# Tuning a minibinder against a Rhodococcus START domain protein

The target is the coenzyme Q-binding protein COQ10 START domain-containing protein from Rhodococcus rhodnii: MIWIRHSGVTAVPAPLAFEYVSDHWYVPDWMFGLSRFDPVGDVERGLGAKYAASLKLGPKVFEATVRTTEWTENELFVLETVDGFAHSSRWHFEAVSPDETRLNVEFGYGLPGGLAGKALGKLVEPMVGEAVRRTESELRTKLEARYYAD

The starting design is a 72-residue minibinder: GPSTTTVQIENFSEWSREDKRDALDLFRRLLRRLRASGENVDAADFVALAIDALAEAAENDYDEVVFEQTVN

Co-folded model of the target and the binder:
């Protein structure tokens, strides 16, 4: 199992950061490599909501359907795979001041196929680290533009 | 503000010797490409940290590999 953890502070209130990050409509706008994040079924937000996702990292394309398995408004949500590329992500929002939020993200996955997975697929870990940084940079830019535009 | 990225690999001792070697070879090739491009020093430094941590863990048969970077 491989875990990638990221912690950083963004200059927006926690409710606004939570609302933006958890809204499937915006996810492709800021998540590096993601081309699709569409609701599946009747529940489109909150606990039990499912999303069909497509992600490209370098030469690799990953497809998954994920489900929200934990949800605490303005504080936390967790996505776990129900079909496709097995992974989990935990998104925690900590208000460090009225206008500042610490975002703590955990992303966990196993590599497919032991020895059989030694092709280009074994380049995932450094690409995921870089993708996390580019995602944070884009997310921060979008959040601050949204909050301060008015 | 500063941000921190941490990678943790669990059950590393369960990886075959060949898989550990192949991973190190891939990361070393990636580092060479990143340095040749010169476009992202923070990414190159992070991959260098990964190589050092993986090599030490493979040499000492550690079950867990952890490396991290903080950037401003």
């Amino acid at each position: 199992m491989i875990w990638i953890r990221h912690s950083g502070v963004t200059a927006v209130p926690a409710p606004l950061a939570f609302e933006y990050v958890s809204d499937h409509w915006y996810v492709p706008d800021w998540m590096f490599g993601l081309s699709r994040f569409d609701p599946v079924g009747d529940v489109e937000r909150g606990l039990g909501a499912k999303y069909a996702a497509s992600l490209k990292l370098g030469p690799k394309v990953f497809e998954a359907t994920v489900r929200t398995t934990e949800w605490t408004e303005n504080e936390l949500f967790v996505l776990e795979t129900v079909d496709g590329f097995a992974h989990s992500s935990r998104w925690h929002f900590e208000a460090v001041s009225p206008d500042e939020t610490r975002l703590n993200v955990e992303f966990g996955y196993g590599l497919p196929g032991g020895l059989a997975g030694k092709a280009l697929g074994k380049l995932v870990e450094p690409m995921v680290g870089e993708a996390v940084r580019r995602t944070e940079s884009e997310l921060r830019t979008k959040l601050e533009a949204r909050y301060y535009a008015d | 503000g500063p941000s921190t990225t941490t990678v943790q690999i669990e059950n590393f001792s369960e990886w075959s010797r060949e898989d550990k070697r192949d991973a190190l070879d891939l990361f070393r090739r990636l580092l060479r490409r990143l340095r040749a491009s010169g476009e992202n020093v923070d990414a190159a430094d992070f991959v260098a940290l990964a190589i050092d941590a993986l090599a030490e863990a493979a040499e000492n048969d550690y079950d867990e590999v952890v490396f991290e970077q903080t950037v401003n």

The site combines the target's first strand, Met1 to Gly8, with a helical stretch from about Gly114 to Arg133. The binder pairs its own first strand with the target's and sets two helices against the helical stretch. Nothing here has been made or tested; all structures and binding effects are computed.

## The first helix

The first trial is L26S, replacing a binder leucine that packs on target Leu123. The replacement is expected to raise affinity. Ser26 makes no steady target contact, so the contacts don't explain the gain, though a smaller side chain may give the helix room to settle. This design becomes the incumbent.

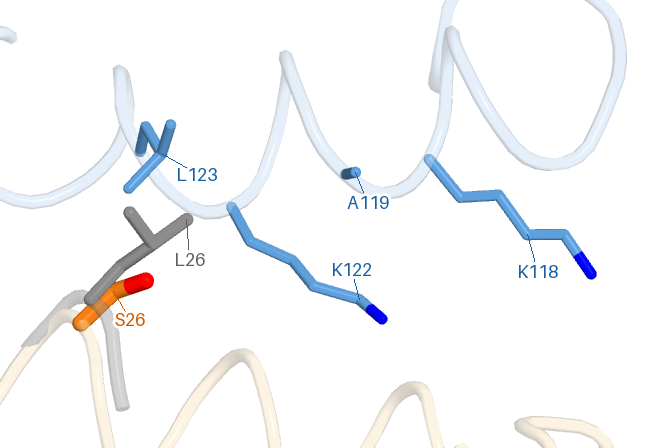
L26S near target Lys122 and Leu123, with the old side chain gray, the new one orange and target residues blue. These views use one predicted model apiece and draw its polar contacts as dashes; some don't hold up in repeat predictions, and the text doesn't count them.

Next the binder is altered by L30M, where leucine rests against target Pro126. Its predicted grip stays about as it was. Methionine meets the same proline, suggesting that either hydrophobic side chain will serve. The incumbent keeps Leu30.

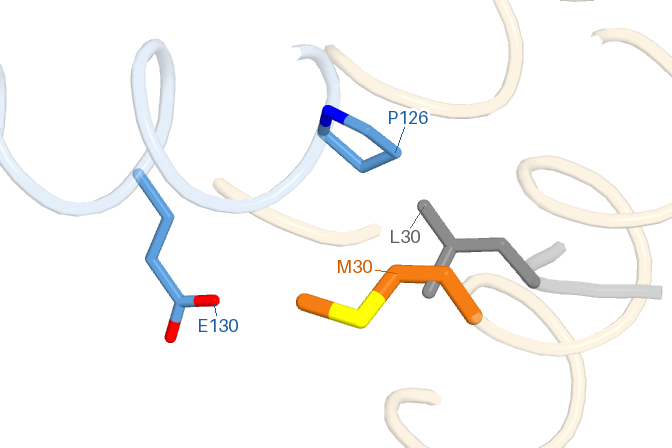
L30M with target Pro126 and Glu130.

## The binder's strands

Gln69, on the binder's second strand, only grazes target Arg133 in the incumbent. Should the binder carry Q69R, its predicted affinity will hold roughly steady. The pose shifts and Arg69 lies against target Val128. Binder Thr5, Val7 and Glu10 gain contacts with target Met127, Val124 and Trp3 respectively, while Ile9 leaves target Ile2. The changes may offset one another, and Gln69 stays.

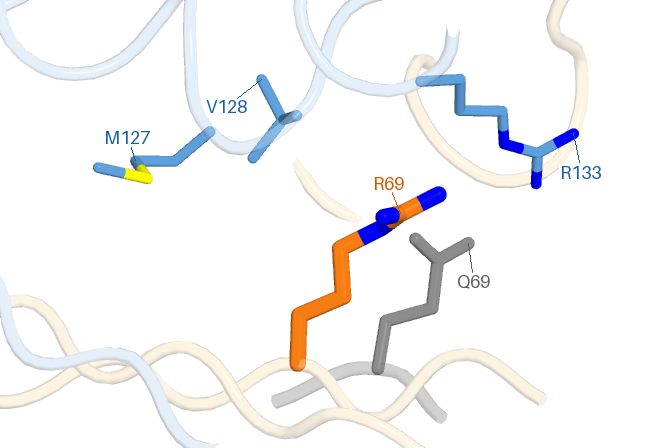
Q69R with target Met127, Val128 and Arg133.

V7H replaces a first-strand valine that lightly brushes target Ile2, Trp3, Ile4 and Glu125. This variant is predicted to engage the target far less strongly than the incumbent, and no reliable pose emerges. A bulkier, polar ring probably fits badly in this largely hydrophobic spot.

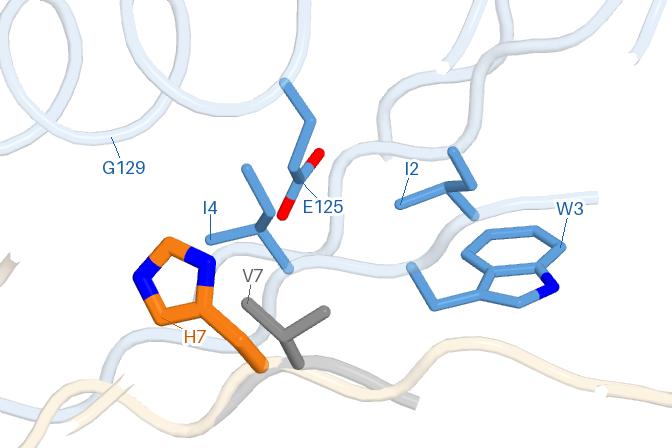
V7H with target Ile2, Trp3, Ile4 and Glu125.

Binder Glu10 forms a backbone hydrogen bond with target Met1 and packs against both Met1 and Trp3. E10W is expected to lower affinity. Tryptophan keeps the backbone bond and the Trp3 contact but loses the packing on Met1, perhaps because a rigid ring cannot lie along both.

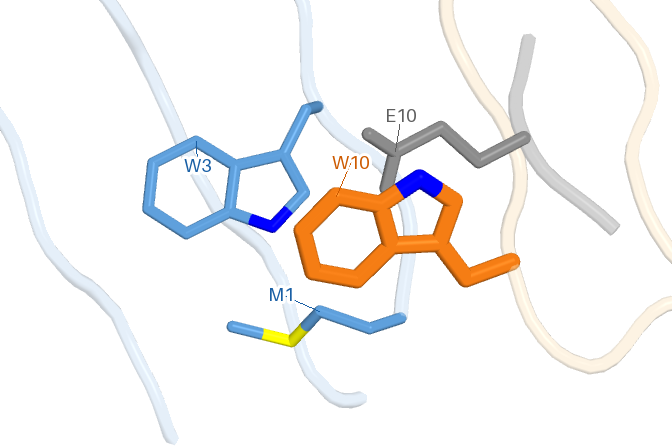
E10W with target Met1 and Trp3.

The binder is then altered by E10H, putting a smaller ring in place of the same glutamate. Its modelled grip loosens. Histidine also keeps the backbone bond and Trp3 while losing the Met1 packing, which suggests that glutamate's flexibility or charge is what suits this end of the strand.

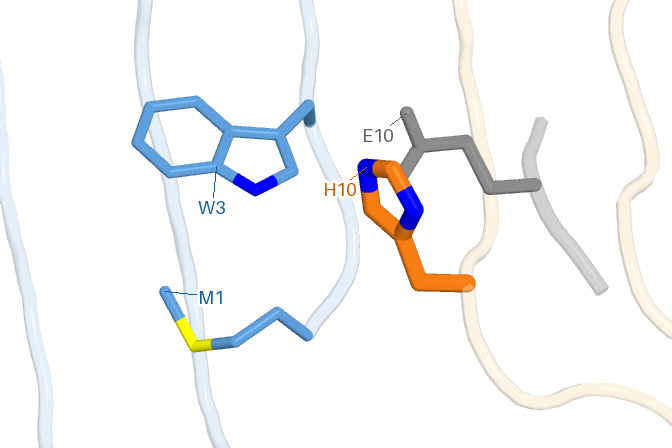
E10H with target Met1 and Trp3.

I9N/E10M replaces that glutamate together with binder Ile9, which packs on target Ile2. Should the binder carry both, its predicted affinity will fall sharply. No dependable pose is found. Asparagine gives up a hydrophobic, strand-favoring side chain and methionine gives up a charge, so either could be responsible.

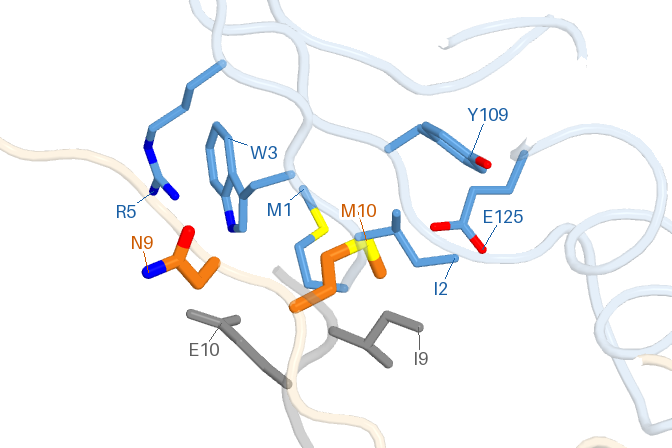
I9N/E10M laid onto the earlier design's pose, with target Met1, Ile2 and Trp3.

## The second helix and the paired strand

F46Y adds a hydroxyl to a second-helix phenylalanine that leans on target Arg133. The variant is predicted to bind less strongly than the incumbent. Tyrosine keeps Arg133 and also reaches target Gly129, but its hydroxyl finds no hydrogen bond on the target and may be costly to bury.

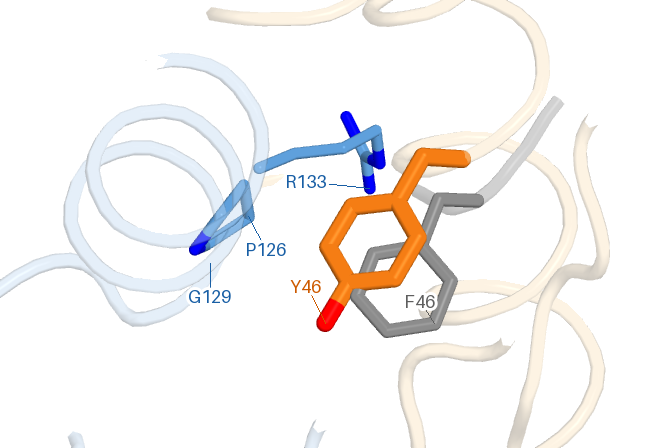
F46Y with target Pro126, Gly129 and Arg133.

Binder Thr6 pairs with target Arg5 through a backbone hydrogen bond. T6Y is expected to lower affinity greatly. Tyrosine retains the bond and adds packing on Arg5, so the contacts offer no explanation. Threonine's compact, branched shape may help hold the strand in place.

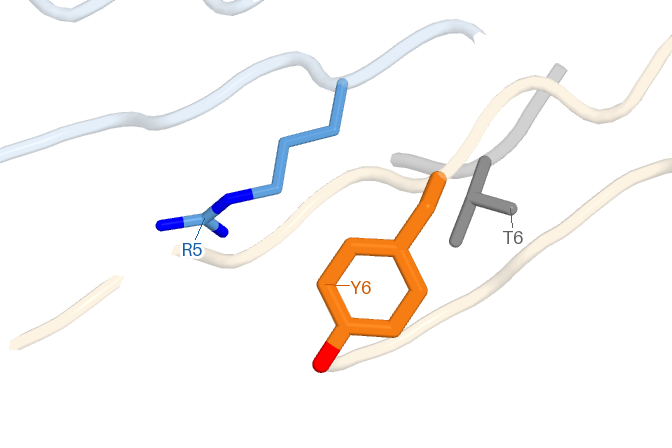
T6Y with target Arg5.

The binder is altered by A43L/V47W in its second helix, where Ala43 just reaches target Glu130 and Arg133, and Val47 skims target Pro126. Its predicted grip is loosened considerably. Leu43 now packs on Glu130 and Arg133, and Trp47 on target Gly129. The added bulk may prop the helices apart, though neither replacement is tested alone.

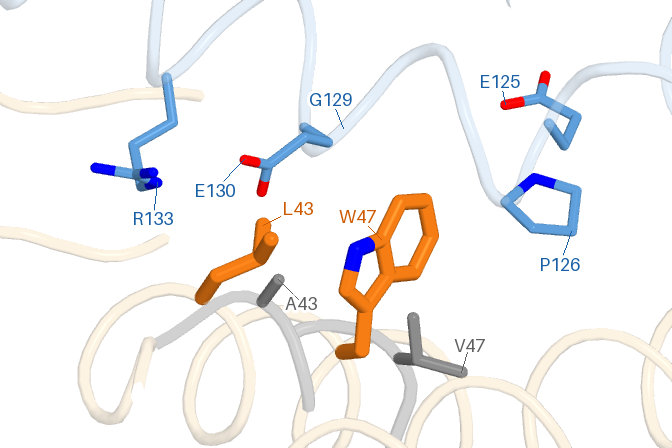
A43L/V47W with target Pro126, Gly129, Glu130 and Arg133.

## Strand and helix contacts together

E10I/Q69R removes the binder glutamate lying on target Met1 and Trp3, and the glutamine at the fringe of target Arg133. Should the binder carry this pair, its computed affinity will drop steeply. The model cannot place it with confidence. Since Q69R alone is about neutral, Ile10 is the likelier cause, in line with the other losses of Glu10.

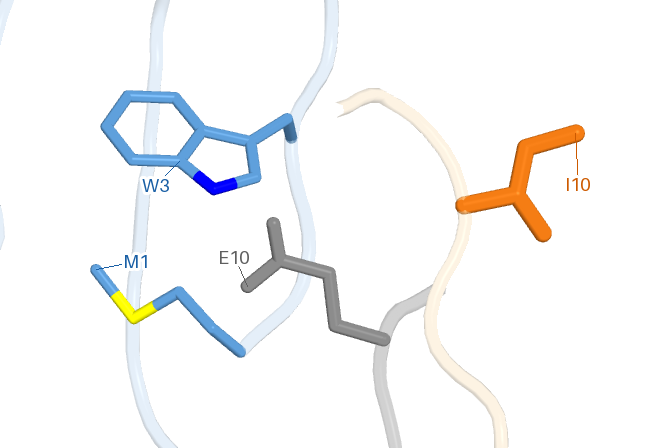
E10I laid onto the earlier design's pose, with target Met1 and Trp3.

T5S/D19S replaces binder Thr5, which hydrogen-bonds to target His6, and first-helix Asp19, which makes only glancing contact with target Lys118. The variant is predicted to engage the target more strongly, and it becomes the incumbent.

The pose shifts. Ser5 keeps the His6 bond and packs on target Met127, while Ser19 hydrogen-bonds to the backbone of target Gly117. Binder Glu10 gains a hydrogen bond to target Trp3, binder Trp15 settles on target Ile2 and Ala116, and binder Ile9 leaves Ile2. Glycine leaves its backbone accessible, so a short hydroxyl plausibly suits that spot, but the two serines' contributions cannot be separated.

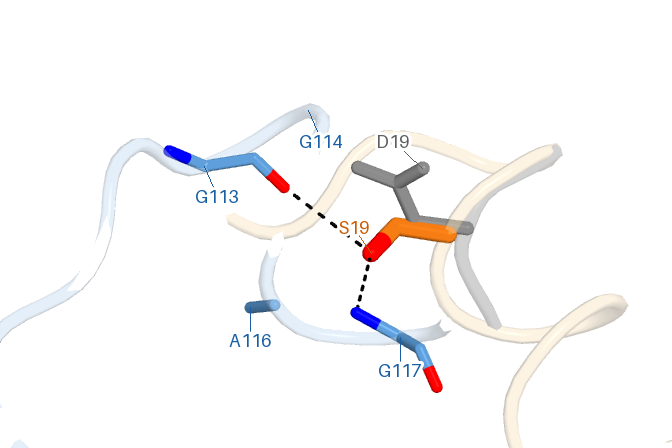
D19S with target Gly114, Ala116 and Gly117, the old binder laid onto the new pose.

S19E/V47F replaces the binder serine bonded to target Gly117 and the valine that now packs on target Val128. The pair is expected to lower affinity by a wide margin, and it yields no trustworthy pose. Glutamate lacks serine's hydrogen-bond donor, and phenylalanine may crowd Val128; either could do the damage.

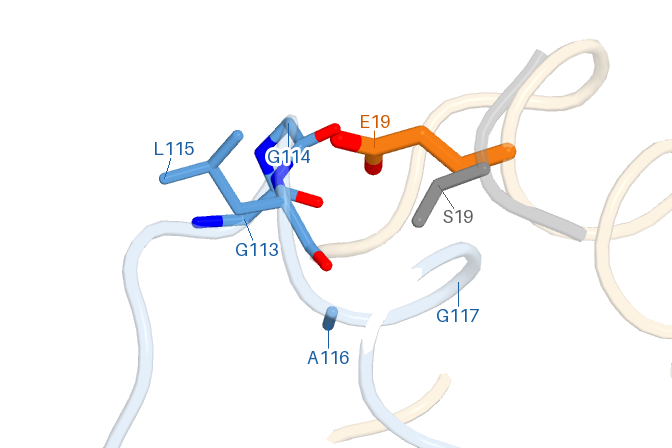
S19E laid onto the earlier design's pose, with target Gly114, Ala116 and Gly117.

## The amino terminus

The binder is altered by G1S, at a terminal glycine with no lasting target contact. Its predicted grip is essentially unchanged. Serine touches target Val9, but a contact from a presumably mobile chain end seems to add little. The incumbent keeps Gly1.

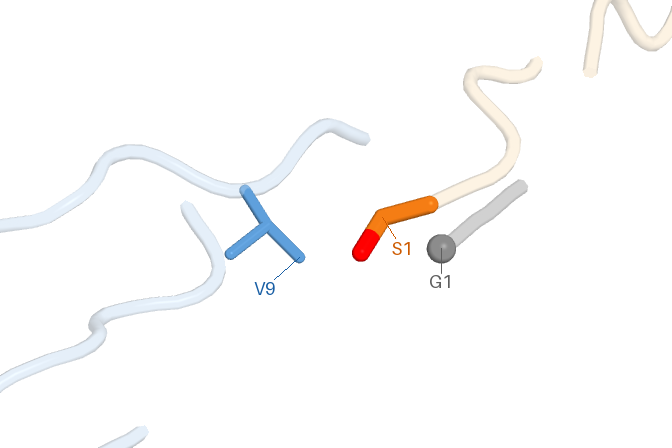
G1S with target Val9.

## Helix against helix

In A43N/L54A, the outgoing binder alanine packs on target Val128 and the leucine on target Leu120. Should the binder carry both replacements, its predicted affinity will fall a long way. No convincing pose remains. One puts a polar amide against a hydrophobic residue and the other trims away hydrophobic packing, so both are plausible causes.

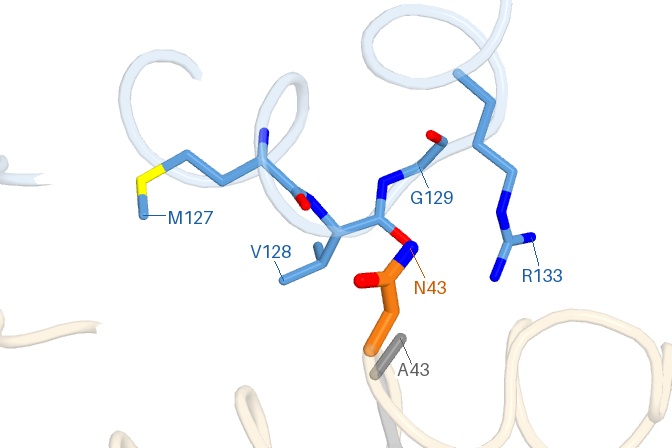
A43N laid onto the earlier design's pose, with target Met127, Val128 and Gly129.

S19A/F46M removes the binder hydroxyl bonded to target Gly117 and the aromatic ring now resting on target Val128. This variant is predicted to bind less strongly than the incumbent. Ala19 merely brushes target Gly114 and Gly117, while Met46 still packs on Val128. Binder Ser26 gains hydrogen bonds to the backbones of target Gly117 and Gly121, apparently too little to make up for losing the hydroxyl, the ring or both.

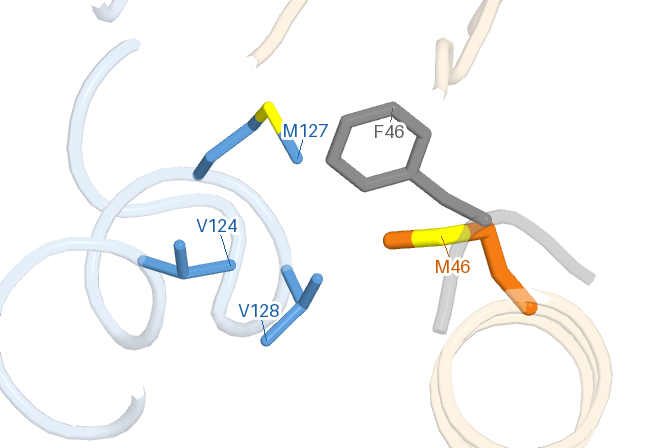
F46M with target Val124, Met127 and Val128.

## What this target wants from a binder

The best design carries T5S/D19S/L26S and is predicted to bind far better than the start, with a confidently modelled interface: GPSTSTVQIENFSEWSRESKRDALDSFRRLLRRLRASGENVDAADFVALAIDALAEAAENDYDEVVFEQTVN

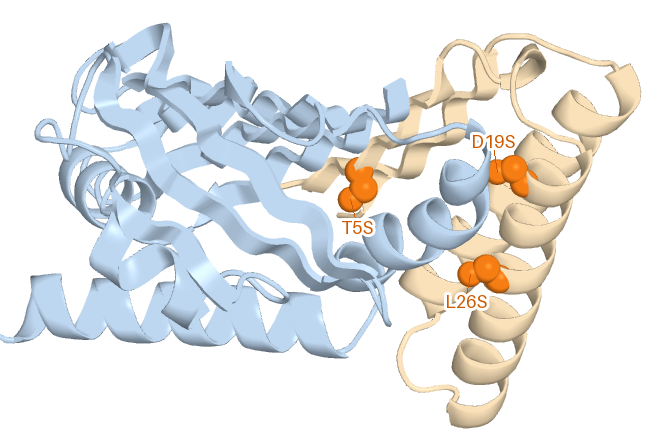
The final complex, with the target pale blue, the binder pale orange and side chains that differ from the start as orange spheres.

The predictions favor an intact strand pairing, with binder positions 4, 6, 8 and 10 bonding to the backbones of target Ser7, Arg5, Trp3 and Met1. They prefer threonine to tyrosine at 6, and glutamate at 10, where every variant with a replacement fares worse. Between these, binder Ser5 bonds to target His6, and the branched hydrophobic Val7 and Ile9 meet target Val124 and Leu120.

Along the target's helical stretch, the predictions favor small side chains at binder positions 19 and 26, with a hydroxyl at 19 to reach the Gly117 backbone. Hydrophobic packing does much of the rest. Binder Trp15 covers target Ile2, Ala116 and Gly117; Phe27 and Leu54 share target Leu120; and Ala43, Phe46 and Val47 gather around target Val128. Binder Arg33 adds a salt bridge to target Glu125, while binder Glu39 sits near the like-charged target Glu130, an untested possible weak point.

The predictions discourage polar side chains at binder positions 7, 9, 43 and 46, extra bulk at 43 and 47, and trimming Leu54, although the evidence at 9, 43, 47 and 54 comes only from paired replacements. Several variants gain contacts and still lose predicted affinity, so close fit appears to matter more than touching more of the target.